# Shaping a Minibinder for Cu-Zn Superoxide Dismutase

The target is the Cu-Zn superoxide dismutase of Polyangium, possibly a single domain of it. The binding site consists mostly of loops, with methionines lying among charged and polar residues.

Target sequence: MAALAGCGDGGAQGGDTDGKQATADIAPSEGQNVTGKAVFVYEADGFTRLDLQLSGLPPGEHAVHIHEMPDCGMDGMSAMGHWNPTNEAHGKWGTAPFHRGDIGNVTADAAGKATLSLRTDLWTVGDGAATTDVVDHAFMVHADPDDFTTQPTGNAGARIGCGVIKLNP

Starting binder, 70 residues: QSLEARVLARVLERLGPEALDRGMMERLLREMGKFFRLIRGRPATEEEEEEIVRYFVTKFRREIERRRRQ

A model of the two together, with the target as the first chain:
Amino acid sequence: MAALAGCGDGGAQGGDTDGKQATADIAPSEGQNVTGKAVFVYEADGFTRLDLQLSGLPPGEHAVHIHEMPDCGMDGMSAMGHWNPTNEAHGKWGTAPFHRGDIGNVTADAAGKATLSLRTDLWTVGDGAATTDVVDHAFMVHADPDDFTTQPTGNAGARIGCGVIKLNP
Amino acid sequence: QSLEARVLARVLERLGPEALDRGMMERLLREMGKFFRLIRGRPATEEEEEEIVRYFVTKFRREIERRRRQ
């Protein structure tokens, strides 16, 4: 009878992260109008896709980063610095060294809308991995563009929008 | 000297110690205490410390100016 074998399988079910999604709902800092949504999708090939949609931005370039702490309090200051689990210098996405959260710039059109799509094997969603799991970090939108070189922030300026990256139900 | 004590000192230096009435001083201490309790035990770089200082200076400078226009 297979019933006793079933008892031996009563341990934790290993996470299947394929298709898992996490969302940051972006809310504006004081005096700002930035809103939007960052959706992270873990795909079957082991890559994570970010789909970002923003509204209410001043026209022009704005840095976007993932910050360490899952707390947008104090107009995003509670998120502290960039998510940097591998202890690297700030940089340009795709050219080491760069922070795990060093996404780069988005461009807002005259209507204040911006979008970004990015795929990478450097992120996971909801697996609890310290160096790759985007869940329980903060998505940050900055006033100024990332210059890709100034340490440790890219000279991105004020935090104008923030949302905590939460696993979708 | 703790990070909170350094930040408070730098904020007060930039605002001017006479710029805050008692109520605004109490508000500053309360807001800083809340923030630093959230990040207790986490080190800050010099640049992060400066960013925190600028945040509090900017916020409270705006409130001082608002009250002076009343």

Every structure and every shift in binding described here comes from computation, with no measurement to confirm it. All swaps are in the binder, and each mutant is built from, and compared with, the running best.

## 1. Positions 47 and 55

Binder Glu47 touches target Pro152, and Tyr55 rests on target Met74, Asp75 and Met77. What happens with glutamate 47 to arginine plus tyrosine 55 to tryptophan?

Prediction: The mutant is predicted to bind worse and is dropped. It has no reliable pose, so neither the charge reversal nor the larger ring can be singled out.

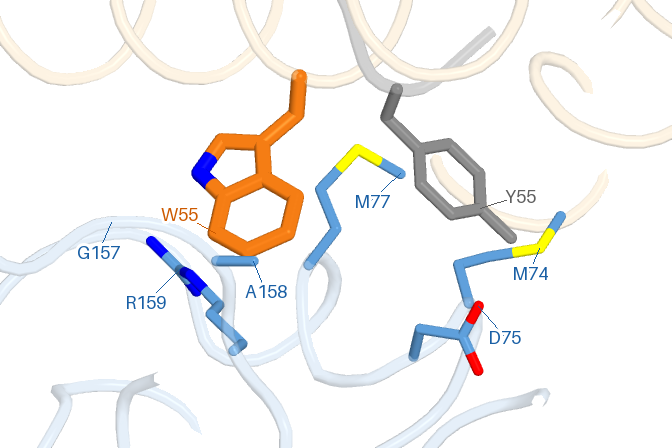
Tyrosine 55 to tryptophan near target Met74, Asp75 and Met77, with the old side chain gray, the new one orange and target residues blue. The close-ups each come from a single predicted structure, whose polar contacts are dashed; the text counts only contacts that most of the models share.

## 2. Positions 47 and 48

Beside that same Glu47, Glu48 hydrogen-bonds to the backbone of target Gly81. How do glutamate 47 to serine and glutamate 48 to aspartate fare together?

Prediction: The pair is expected to help, giving a new running best. Ser47 still touches Pro152, Asp48 meets target Met80, and binder Arg42 gains a salt bridge to target Asp71. Shorter side chains may let this loop settle closer.

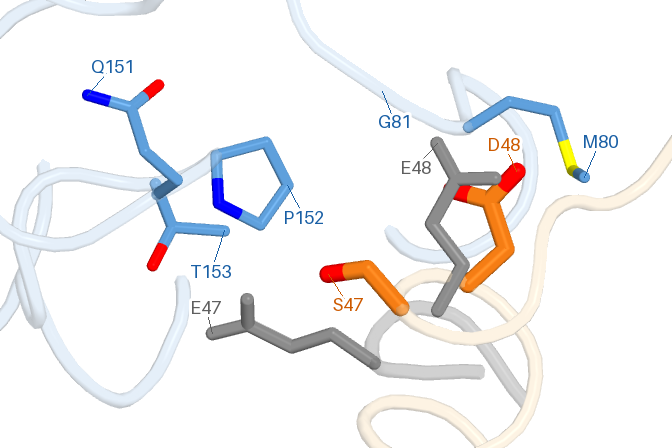
Glutamate 47 to serine and glutamate 48 to aspartate near target Met80, Gly81 and Pro152.

## 3. Position 35

Phe35, in the binder's second helix, lies against target Met74 and Met77. What does phenylalanine 35 to alanine do?

Prediction: Expect it to hurt badly. No dependable pose emerges, probably because a methyl group cannot cover the methionines as the ring does.

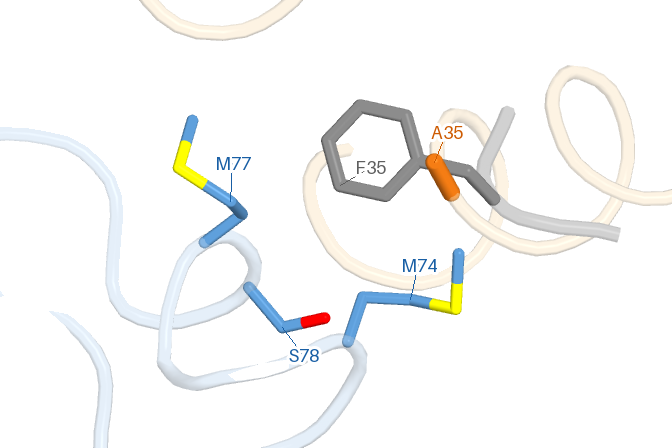
Phenylalanine 35 to alanine, laid onto the earlier pose, near target Met74, Met77 and Ser78.

## 4. Position 27

Arg27, also in the second helix, makes no lasting contact with the target. Does arginine 27 to phenylalanine matter?

Prediction: This mutant is predicted to bind far better and becomes the running best. Phe27 also stays clear of the target, so contacts do not explain the gain.

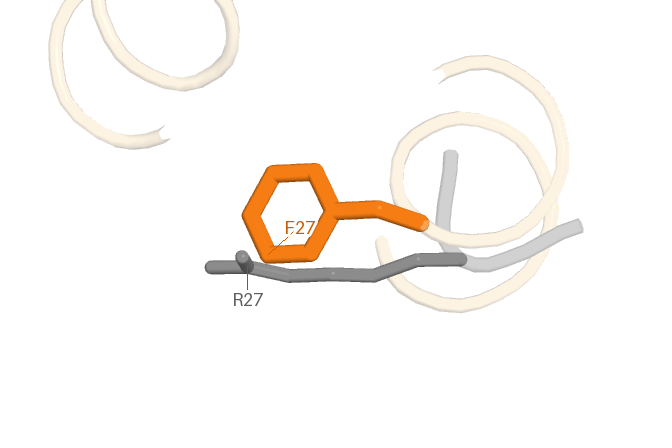
Arginine 27 to phenylalanine, with no target residue close enough to draw.

## 5. Position 41

Gly41, at the end of that helix, has no stable target partner. What follows from glycine 41 to glutamate?

Prediction: The swap is expected to help greatly and is carried forward. Glu41 forms no steady contact, but the pose shifts: binder Phe35 and Leu38 reach target Met80, and Thr45 reaches target Glu68, while Ser47 leaves target Pro152. Replacing a flexible glycine may firm up the helix end.

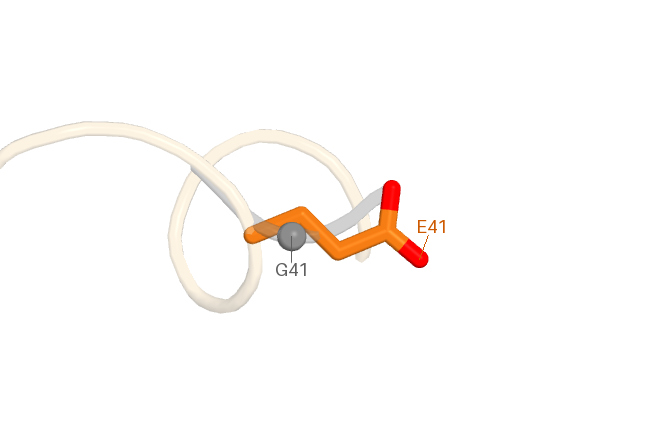
Glycine 41 to glutamate, with no target residue near enough to show.

## 6. Position 56

Phe56, in the third helix, leans on target Met74. What about phenylalanine 56 to valine?

Prediction: Binding is predicted to be worse, and Phe56 stays. Valine seems too short to reach Met74, and binder Tyr55 also loses its hydrogen bond to that residue's backbone.

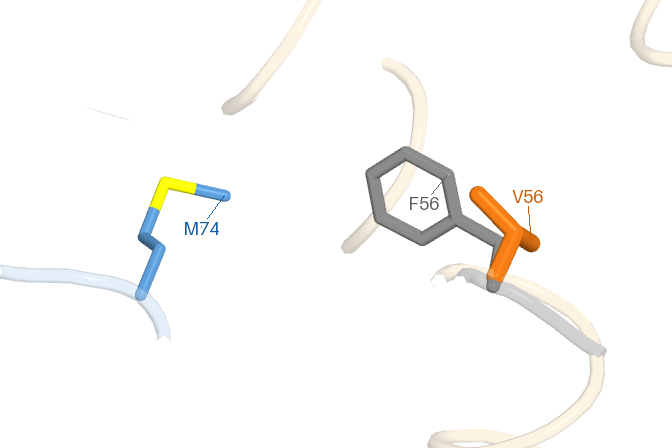
Phenylalanine 56 to valine beside target Met74.

## 7. Positions 39 and 42

Ile39 touches target Met80. Arg42 lies along target Met69 and Met80, pairs with Asp71 and hydrogen-bonds to the Ser78 backbone. What comes of isoleucine 39 to leucine with arginine 42 to valine?

Prediction: Little change is expected, and the running best stands. Leu39 holds Met80, and Val42 touches Met69 and Met80. The arginine's polar bonds vanish, suggesting that nonpolar packing may matter more here.

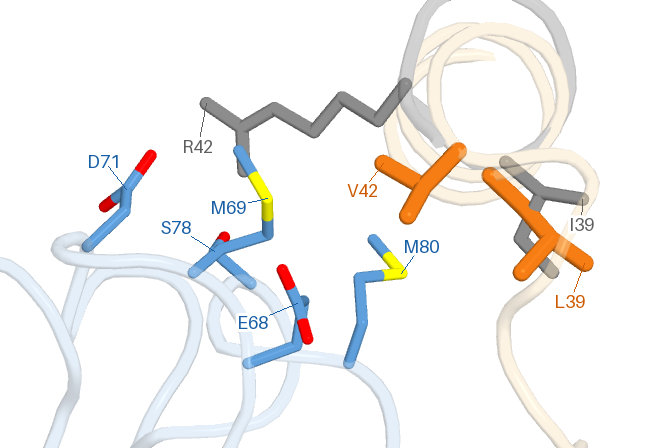
Isoleucine 39 to leucine and arginine 42 to valine near target Met69, Asp71, Ser78 and Met80.

## 8. Position 46

Loop residue Glu46 hydrogen-bonds to target Asn84 and His99 and touches Pro152. How does glutamate 46 to histidine turn out?

Prediction: It is expected to hurt greatly and is set aside. His46 keeps the proline contact but loses the hydrogen bonds, which likely depend on the carboxylate's reach and accepting oxygens.

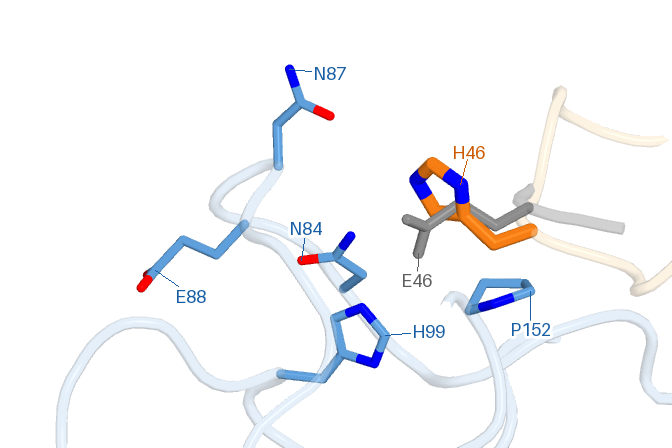
Glutamate 46 to histidine near target Asn84, His99 and Pro152.

## 9. Positions 35 and 39

Phe35 now spans target Met74, Met77 and Met80, with Ile39 also on Met80. What if we combine phenylalanine 35 to methionine and isoleucine 39 to alanine?

Prediction: Far worse binding is predicted, so neither is kept. The pose moves, Met35 misses Met80, and Ala39 only grazes target Met69 and Met80. Together the swaps probably leave Met80 poorly covered.

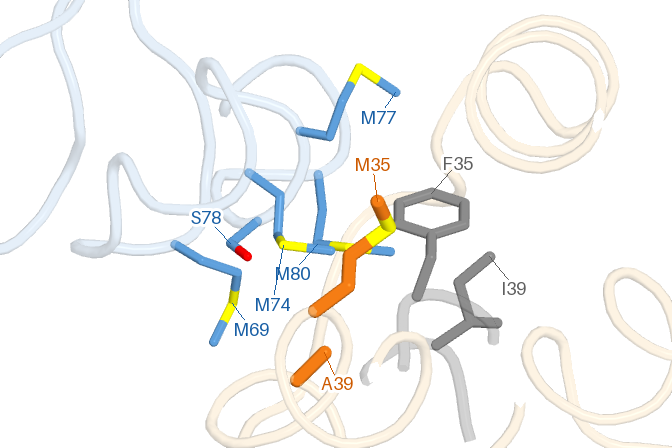
Phenylalanine 35 to methionine and isoleucine 39 to alanine near target Met74, Met77 and Met80.

## 10. Position 35

With Phe35 on the same target methionines, what is the effect of phenylalanine 35 to glutamine?

Prediction: This mutant is predicted to bind much worse and finds no convincing pose. A polar amide is presumably a poor substitute for a broad ring on this greasy surface, so Phe35 remains.

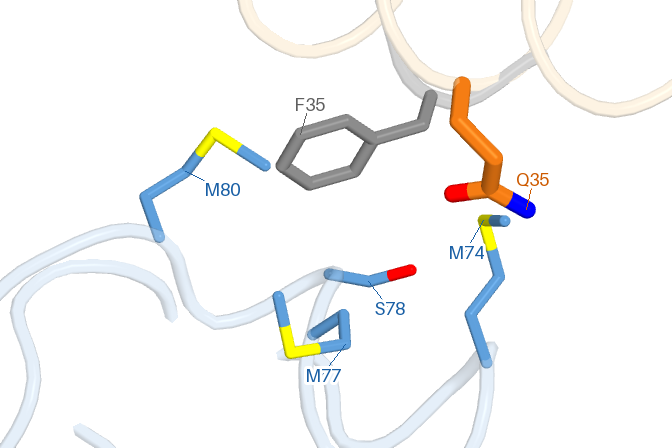
Phenylalanine 35 to glutamine, laid onto the earlier pose, near target Met74, Met77 and Met80.

## 11. Position 45

Thr45 touches target Glu68, Met80 and Gly81, hydrogen-bonding to the glycine's backbone. Where does threonine 45 to isoleucine lead?

Prediction: Binding is expected to stay about level, and Thr45 is retained. Ile45 gives up the hydrogen bond and adds target Met69, while binder Phe35 and Leu38 lose Met80. Gains and losses may cancel.

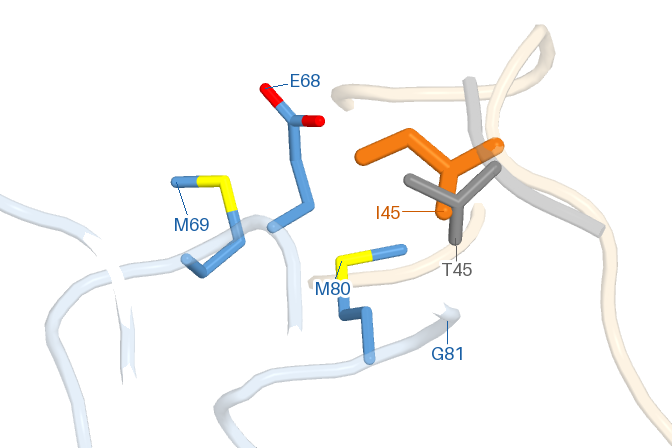
Threonine 45 to isoleucine near target Glu68, Met69, Met80 and Gly81.

## 12. Positions 46 and 51

Glu46 bonds to target Asn84 and His99, while Glu51, in the third helix, touches target Met77 and forms a salt bridge with Arg159. What do glutamate 46 to lysine and glutamate 51 to tryptophan bring?

Prediction: The pair is expected to hurt severely and is discarded. No trustworthy pose appears. Losing either carboxylate could be responsible, as could the added bulk.

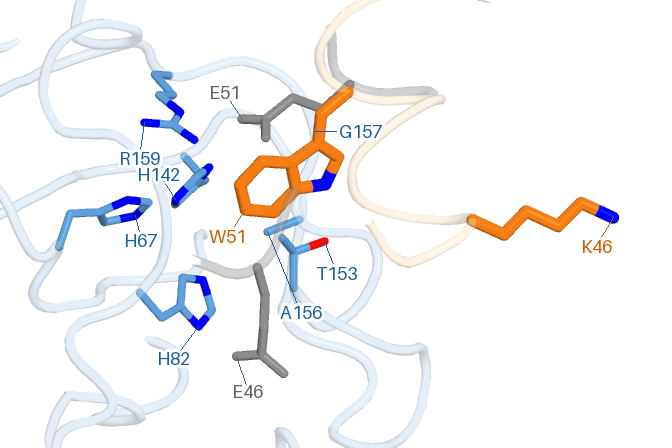
Glutamate 46 to lysine and glutamate 51 to tryptophan, laid onto the earlier pose, near target His142, Thr153 and Arg159.

## 13. Positions 48 and 51

Asp48 now touches target Pro152 and hydrogen-bonds to Thr153, and Glu51 pairs with target Arg159. What should we expect from aspartate 48 to glutamate plus glutamate 51 to glutamine?

Prediction: The mutant is predicted to bind far worse, with no settled pose, and is left behind. Glutamine cannot form the salt bridge, and the longer Glu48 may fit poorly; their effects cannot be separated.

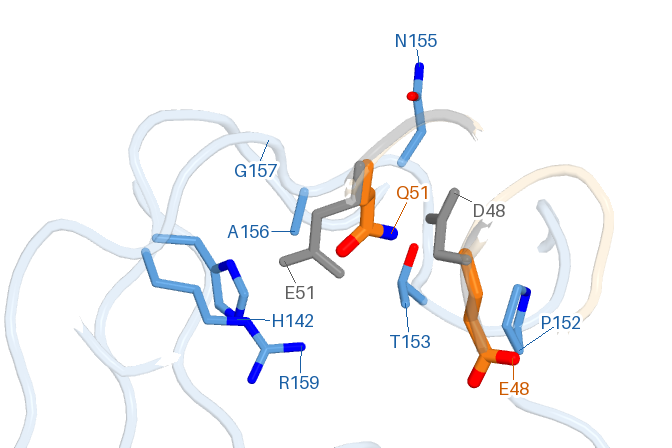
Aspartate 48 to glutamate and glutamate 51 to glutamine, laid onto the earlier pose, near target Pro152, Thr153 and Arg159.

## 14. Positions 35 and 38

Next to Phe35 and its methionine partners, Leu38 sits against target Ser78 and Met80. How does the binder respond to phenylalanine 35 to isoleucine with leucine 38 to histidine?

Prediction: These swaps are expected to hurt considerably and are not adopted. Ile35 keeps target Met74 and Met77, and His38 hydrogen-bonds to Ser78, but neither reaches Met80. The new bond apparently cannot replace the lost packing.

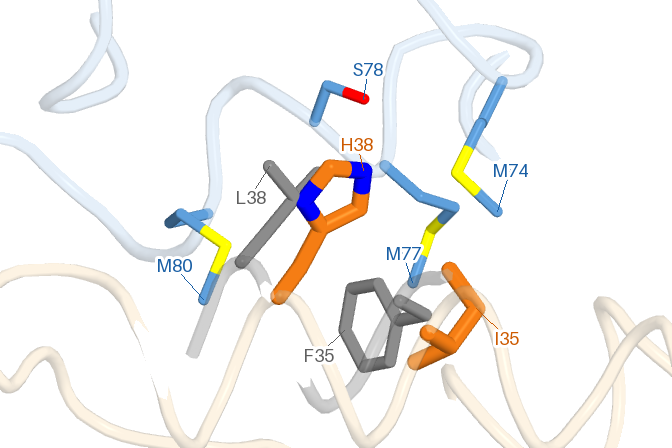
Phenylalanine 35 to isoleucine and leucine 38 to histidine near target Met74, Met77, Ser78 and Met80.

## 15. Positions 51 and 55

Glu51 contacts target Met77 and Arg159; Tyr55 covers target Met74 and Met77 and hydrogen-bonds to the Met74 backbone. What results from glutamate 51 to aspartate and tyrosine 55 to methionine?

Prediction: Much worse binding is predicted, leaving the running best unchanged. Asp51 preserves the salt bridge, whereas Met55 loses Met74 entirely. That points toward the missing tyrosine, though the shorter acid may contribute.

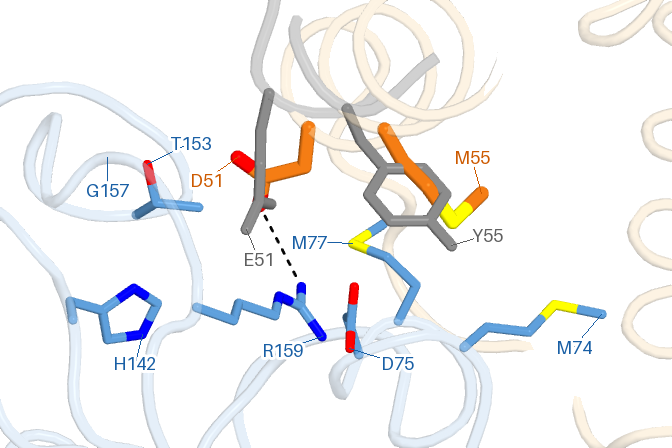
Glutamate 51 to aspartate and tyrosine 55 to methionine near target Met74, Met77 and Arg159.

## 16. Position 39

Ile39 rests on target Met80. What does isoleucine 39 to valine change?

Prediction: The swap is expected to make little difference, and Ile39 stays. Valine still touches Met80, so the extra carbon seems dispensable.

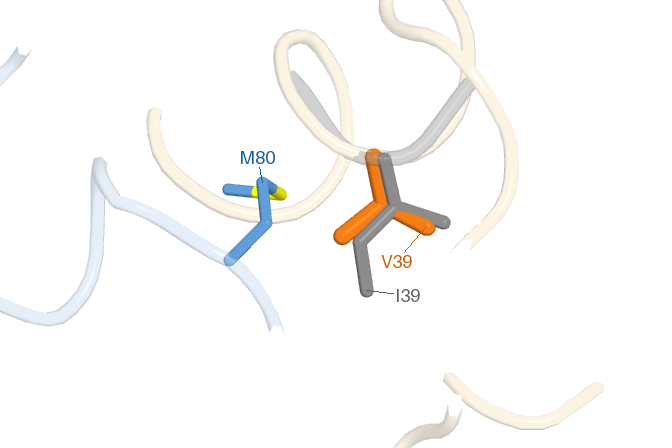
Isoleucine 39 to valine beside target Met80.

## What this target wants

The best design overall is mutant 5, carrying Phe27, Glu41, Ser47 and Asp48. It has a confidently modelled interface and is predicted to bind far better than the start.

Final binder: QSLEARVLARVLERLGPEALDRGMMEFLLREMGKFFRLIRERPATESDEEEIVRYFVTKFRREIERRRRQ

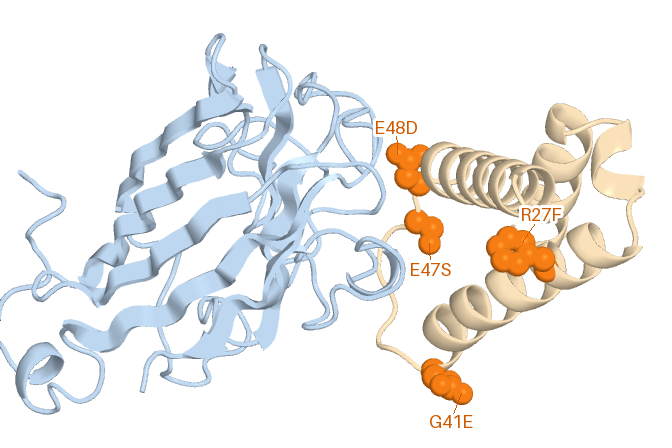
The whole final complex, with the target pale blue, the binder pale orange and side chains that differ from the start as orange spheres.

The predictions favor nonpolar cover over target Met74, Met77 and Met80: aromatic rings at binder positions 35 and 56, probably tyrosine at 55 and leucine at 38, and a moderate aliphatic side chain at 39. Around this patch they favor Glu46 facing target Asn84 and His99, and probably an acid at 51 facing target Arg159, with short Ser47 and Asp48 in the loop. Positions 42 and 45 appear more forgiving. Phe27 and Glu41 bring the largest predicted gains without steady target contacts of their own.

The changes to avoid, by these predictions, are shrinking the aromatic side chains, putting polar groups on the methionine patch, and giving up the acids at 46 and 51.